User: The target is a bacteriocin immunity protein from Weissella ceti: MKTEDVLTLIQESALGLDTKQYPNLAQIFITFYAEKDKNIQGALARLNYALGQYQWDNQFKGPDFISKIRLSIKQVQNVRHGVGMSAAMLPIWFGH

The starting binder is an antibody Fv: VH: EVQLVESGGGLVQPGGSLRLSCATSGFKFKEYNMSWVRQPPGKALEWLGFIIPKSPFETTEYSASVKGRFSISRDNSQSILYLQMNTLRAEDSATYYCARIDDVTFDDAYWGQGTSVTVSS VL: DIVMTQSPSSLAVSAGEKVTMSCKSSQSLYNSKSGKNLLAWYQQKPGQSPKLLIYWASTRYSGVPDRFTGSGSGTDFTLTINGVQAEDLAVYYCKQDFSAWTFGGGTKLELK

The predicted pose of the binder on its target:
Amino acid sequence: MKTEDVLTLIQESALGLDTKQYPNLAQIFITFYAEKDKNIQGALARLNYALGQYQWDNQFKGPDFISKIRLSIKQVQNVRHGVGMSAAMLPIWFGH
Amino acid sequence: EVQLVESGGGLVQPGGSLRLSCATSGFKFKEYNMSWVRQPPGKALEWLGFIIPKSPFETTEYSASVKGRFSISRDNSQSILYLQMNTLRAEDSATYYCARIDDVTFDDAYWGQGTSVTVSS
Amino acid sequence: DIVMTQSPSSLAVSAGEKVTMSCKSSQSLYNSKSGKNLLAWYQQKPGQSPKLLIYWASTRYSGVPDRFTGSGSGTDFTLTINGVQAEDLAVYYCKQDFSAWTFGGGTKLELK
């Protein structure tokens, strides 16, 4: 899966989102779009982390696209790094 | 009646690999989150990870202690949950339980009886 | 990871007595979205698999006798057994559901 395919999935998911029902997901997407043009791979990693935190907060309930986006980001970043997501991304998130 | 039966445990050398199975019956397996938990002899419970049954793909989460060495998968057609364990160490010796996660509580509510894994030279 | 600390590690009581045991987390388990403290208690009798007793800190799981009471919030939680019975001989574990699940070290209940 290519980075542009992941961006298309994110766009379709964000456009279909009921923001009254899911205001926290809406904010997560807003943050992603504010960051993506500066550093797309960093923005994807932070999106993956934020969606993961959303899933823990909601006991992994919510729209099906969350898991689809997270898996798609892992596939793109595993190809780029040869291994799974590194622990270094977690410290960046907790340091915000 | 909900039933979970673990199998595939045994003696394995350090650095080896082992795959555990959890045969399930009495519920719609593909609709439930499933979990693996272990317990070393005489010690506390340790959660290893879970698998979420979202269609068309599955999401897994792992504890830090096993991430990168263990992987969880499922066969929805046979109603079997798997735990693949690689690069086994002496500290991986334990009874391994599979469990069904309750949809409301998000807790392991139905447990198998466990299968024993011993990692020893 | 969230560290869960249980105390005491063991205790012995006579049947009919009231027992309390403590579980403390390294961070708050309160989820503002659900309004729940994401803490569970498990019972493991000798030679048996664990059983879920309490979820959301204070709600009994189905079939759990009302002598088991969970309480607490934030970082400090208590399991109370009011009128201990012989069948309550077990190790009791707390577990947090707030993030990657972690169990406490357990409290072993013995009868005198």

Where do they meet?

Model: Around target W56 and F60, which heavy-chain F50, E61 and F106 both flank and pack against. Heavy-chain I52 adds to the packing on F60, and light-chain W101 to that on W56. Salt bridges join heavy-chain K54 to target D64, heavy-chain E61 to target R70, and light-chain K33 to target D57. Numbering is sequential along each chain.

All structures and outcomes here are model predictions, and experiments might show something different.

User: What does heavy-chain F57->R + light-chain A100->V do?

Model: It ranks far worse than the starting design, which remains the parent. In CDR-H2, F57 lies against target S67, K68 and L71, while A100 in CDR-L3 grazes target W56. Arginine may be unwelcome beside the positive K68, but the design has no reliable pose to check.

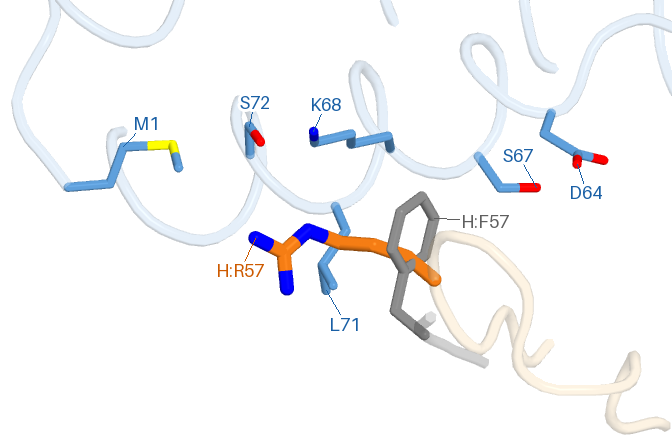
Heavy-chain F57->R on the parent's pose near target S67, K68 and L71, with the old side chain gray, the new one orange and the target blue. In every panel, a dashed line is a polar contact in that particular model; a bond that most other predictions lack is treated as absent in the text.

User: And heavy-chain S55->H + light-chain N31->S + light-chain D97->Y?

Model: This design underperforms badly in silico, and its placement is uncertain. N31 in CDR-L1 hydrogen-bonds to the backbone of target D57, which a shorter serine might not reach. Heavy-chain S55 and light-chain D97 only brush target D64 and W56, respectively, so larger rings could also crowd the interface.

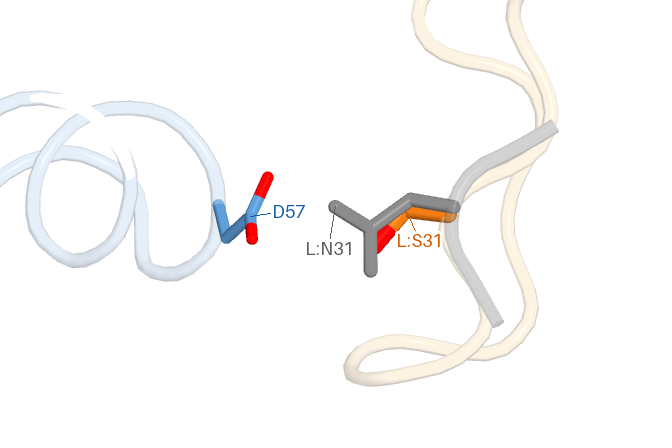
Light-chain N31->S on the parent's pose, beside target D57.

User: How about heavy-chain F50->Y + K54->N?

Model: The pair is expected to reduce affinity sharply. No dependable pose emerges, but the chemistry suggests two costs: tyrosine brings a hydroxyl to where F50 meets target W56 and F60, and neutral asparagine cannot keep the salt bridge to target D64.

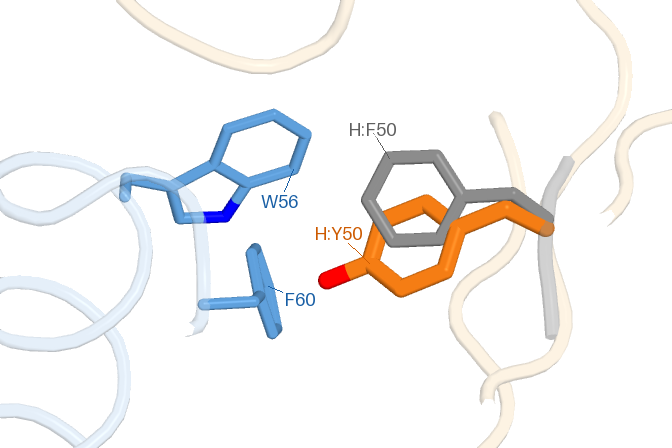
Heavy-chain F50->Y on the parent's pose, with target W56 and F60.

User: What about heavy-chain T59->S + light-chain K33->D?

Model: It ranks far worse, with no trustworthy pose. Serine retains a hydroxyl that could mimic T59's hydrogen bond to target S67. Aspartate, however, reverses the charge facing target D57, so repulsion is a plausible cause.

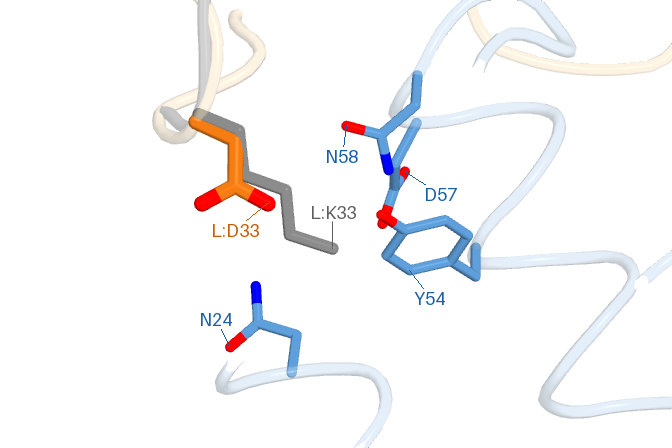
Light-chain K33->D on the parent's pose, near target D57 and N58.

User: How does heavy-chain F50->A + V104->I fare?

Model: It underperforms in silico, so the starting design is still the parent. Alanine removes the ring that meets target W56 and F60, probably leaving a gap, whereas V104 in CDR-H3 only skims target Q59 and K61. The new contacts cannot be modelled reliably.

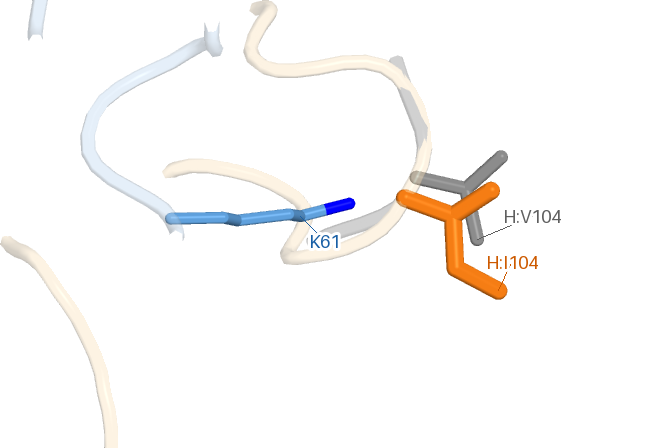
Heavy-chain V104->I on the parent's pose, beside target K61.

User: What happens with heavy-chain I52->L + light-chain S99->R?

Model: It ranks far better and becomes the parent. Leucine keeps isoleucine's contact with target F60. In CDR-L3, S99 hardly reaches target W56, but the long, positive arginine lies against it, hydrogen-bonds to target Q53 and forms a salt bridge with D57. That probably explains the gain, though neither mutation is tested alone.

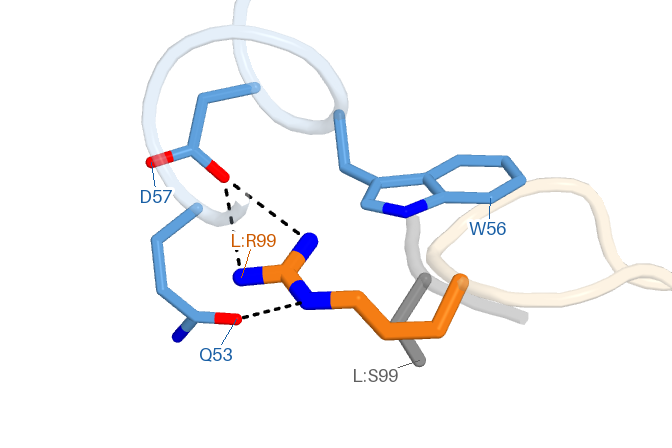
Light-chain S99->R with target Q53, W56 and D57.

User: And heavy-chain P56->Q + F57->Y + D107->E?

Model: These are expected to enhance affinity, and all carry forward. P56 has no lasting contact, whereas glutamine's amide hydrogen-bonds to target S67 and the F60 backbone. F57 rests on target K68 in the parent, and tyrosine covers D64 and S67 too. Heavy-chain T59 trades its hydrogen bond to S67 for packing on target L71. Position 107 makes no stable contact either way, so the gain likely comes from CDR-H2.

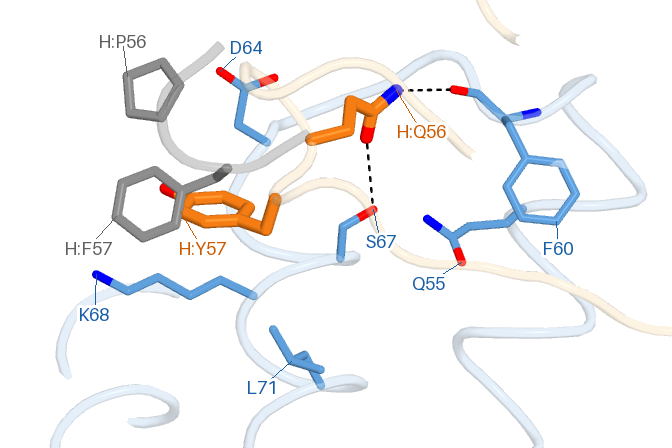
Heavy-chain P56->Q + F57->Y with target F60, D64, S67 and K68.

User: What does light-chain R99->Y + W101->Y do?

Model: It underperforms heavily in silico. Both tyrosines pack against target W56, and Y99 also meets Q53, but arginine's hydrogen bond and salt bridge disappear, as does heavy-chain T59's contact with target L71. Packing alone seems a poor substitute at 99, though the smaller ring at 101 may also cost something.

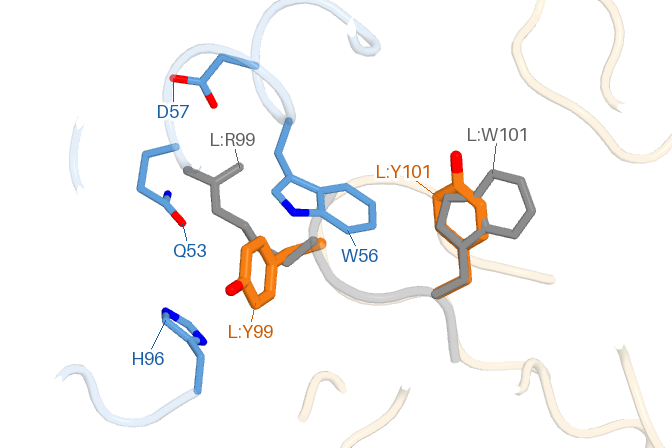
Light-chain R99->Y + W101->Y with target Q53, W56 and D57.

User: How about heavy-chain F50->Y + Q56->Y?

Model: This ranks far worse, and the pose is unresolved. Tyrosine at 56 removes the amide that bonds to target F60 and S67. F50->Y now appears in two poor designs, hinting that a hydroxyl suits target W56 and F60 badly, although both include another mutation.

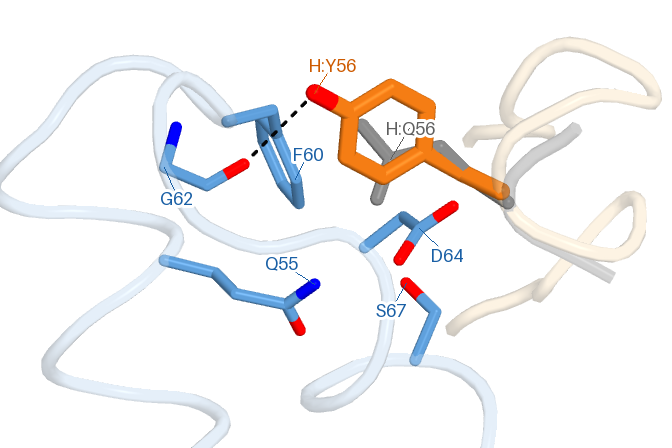
Heavy-chain Q56->Y near target F60, D64 and S67.

User: And heavy-chain Y57->I + light-chain D97->E?

Model: Reduced affinity is expected. Isoleucine keeps target S67 and K68 and reaches L71, but loses D64. Heavy-chain T59 stops packing on S67 and L71, and heavy-chain F106 leaves target W56. Position 97 still just grazes W56, so losing the broad ring at 57 is the likelier cause.

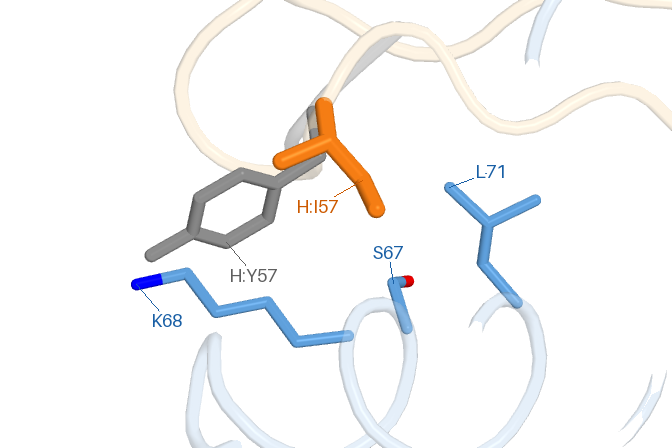
Heavy-chain Y57->I with target S67, K68 and L71, the parent overlaid on the new pose.

User: What about heavy-chain Y57->F + F106->Y?

Model: The design ranks far worse. F57 loses target D64, and Y106 in CDR-H3 keeps target Q59 but gives up W56 and F60. Heavy-chain Q56's backbone bond to F60 and T59's packing also go. The added hydroxyl at 106 may be pulling that ring off the aromatic patch.

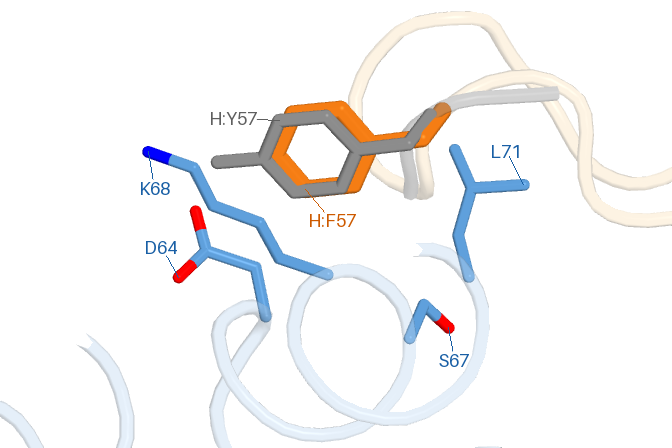
Heavy-chain Y57->F with target D64, S67, K68 and L71.

User: How does heavy-chain V104->K + light-chain K33->T compare?

Model: It outperforms the parent in silico and replaces it. K104, like valine, only skims target K61. T33 gives up the packing and salt bridge with target D57, merely brushing D57 and N58, while heavy-chain T59 regains its hydrogen bond to target S67. These contacts don't fully explain the gain, but the bridge from 33 appears dispensable, perhaps because light-chain R99 already pairs with D57.

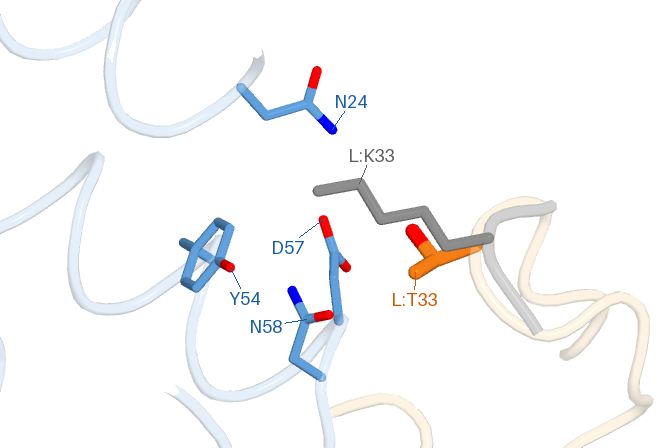
Light-chain K33->T near target D57 and N58.

User: And light-chain T33->S + S34->E + R99->K?

Model: A large drop in affinity is expected. Lysine keeps the charge, yet only grazes target Q53 and W56 and loses the D57 salt bridge, suggesting that arginine's flat guanidinium matters. S33 stays peripheral, while E34 brings a negative charge near D57 where serine has no stable contact. Heavy-chain D103 also loses its backbone bond to target K61, and F106 its packing on W56.

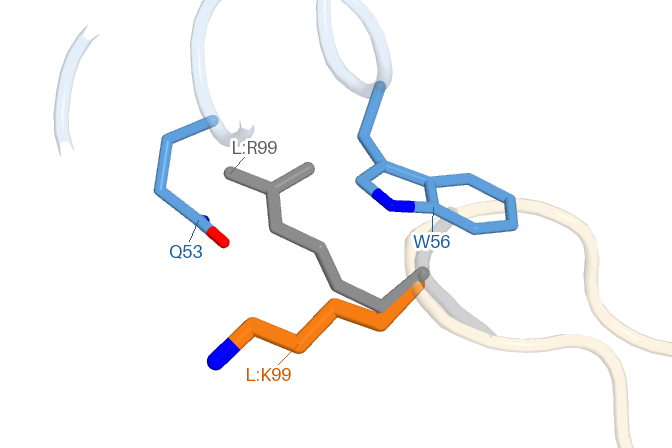
Light-chain R99->K with target Q53 and W56, the parent overlaid on the new pose.

User: What does light-chain N31->Q + T33->Y do?

Model: It ranks worse. Q31 preserves the bond to target D57's backbone and adds packing there, while Y33 only brushes target N24, D57 and N58. Heavy-chain T59 loses its packing on target S67, but the contacts offer no clear explanation.

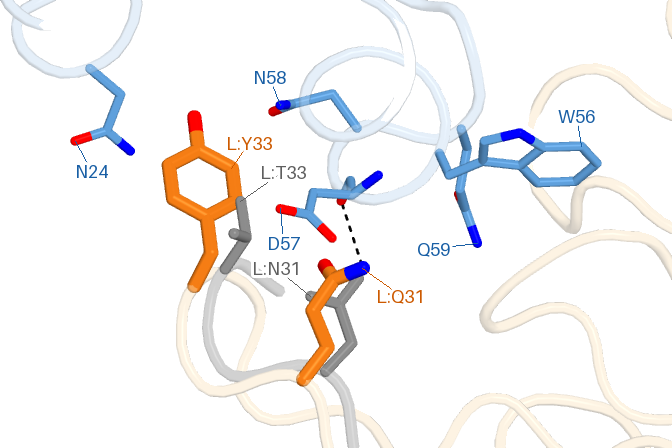
Light-chain N31->Q + T33->Y near target N24, D57 and N58.

User: How about heavy-chain F50->I + L52->V?

Model: In silico, it underperforms by a wide margin. Both smaller side chains still touch target F60, but position 50 loses W56 and the binder shifts. New contacts, including heavy-chain W47 on target W56, come with the loss of heavy-chain Q56's bond to F60 and D103's to K61. The original bulk probably holds the binder in register.

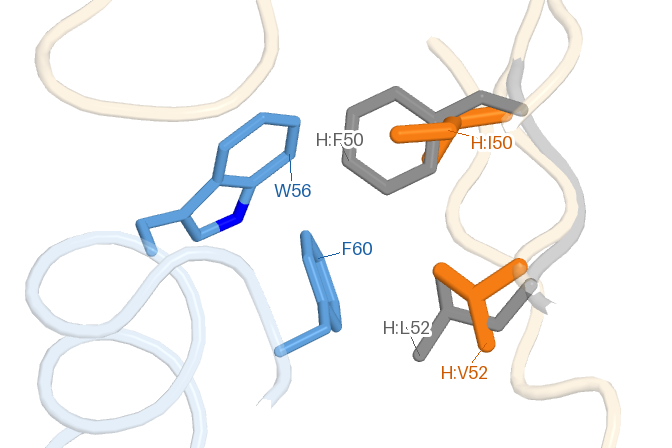
Heavy-chain F50->I + L52->V with target W56 and F60, the parent overlaid on the new pose.

User: And heavy-chain L52->F + light-chain D97->E?

Model: This ranks worse, so the parent stands. F52 still meets target F60, but heavy-chain Q56 and T59 lose their hydrogen bonds to the target, suggesting that the larger ring disturbs CDR-H2. E97 only grazes target W56 and Q59, though it appears in both this and an earlier weaker design and may contribute.

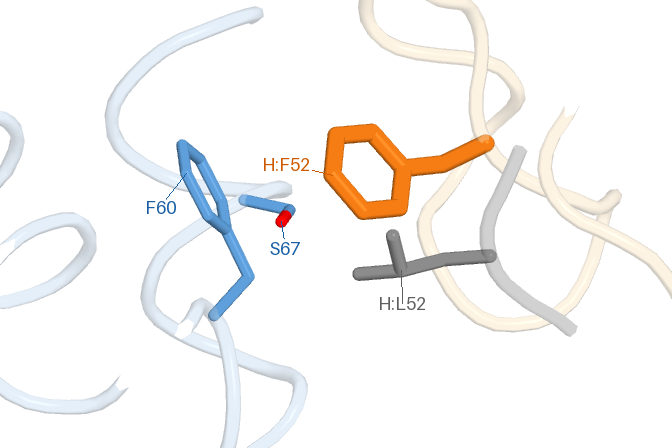
Heavy-chain L52->F with target F60 and S67.

User: Which design is best overall?

Model: The one carrying heavy-chain I52->L + P56->Q + F57->Y + V104->K + D107->E and light-chain K33->T + S99->R. It ranks far better than the start and has a confidently predicted interface.

Its sequence is: VH: EVQLVESGGGLVQPGGSLRLSCATSGFKFKEYNMSWVRQPPGKALEWLGFILPKSQYETTEYSASVKGRFSISRDNSQSILYLQMNTLRAEDSATYYCARIDDKTFEDAYWGQGTSVTVSS VL: DIVMTQSPSSLAVSAGEKVTMSCKSSQSLYNSTSGKNLLAWYQQKPGQSPKLLIYWASTRYSGVPDRFTGSGSGTDFTLTINGVQAEDLAVYYCKQDFRAWTFGGGTKLELK

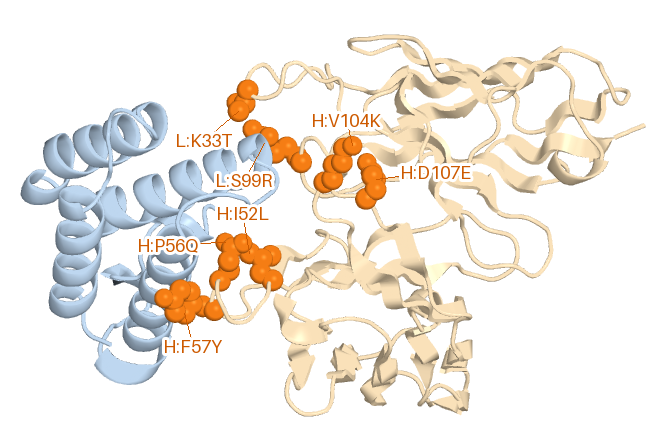
The final complex, with the target pale blue, the binder pale orange and the mutated side chains as orange spheres.

User: What does this target want from a binder?

Model: The predictions favor nonpolar packing around target W56 and F60: phenylalanine at heavy-chain 50 and 106, a mid-sized leucine at heavy-chain 52, and tryptophan at light-chain 101.

Around that core they favor well-placed polar groups. Light-chain R99 spans target Q53, W56 and D57, and light-chain N31 bonds to the D57 backbone. Heavy-chain Q56 and T59 bond to target S67, with Q56 also reaching the F60 backbone, while heavy-chain Y57 covers D64, S67 and K68. Heavy-chain E61 pairs with target R70, and D103's backbone bonds to K61.

They disfavor shrinking the core residues, adding hydroxyls to its phenylalanines, enlarging heavy-chain 52, replacing light-chain R99, and placing acidic side chains in CDR-L1 near target D57. Since every design combines mutations, each single-position preference remains an inference.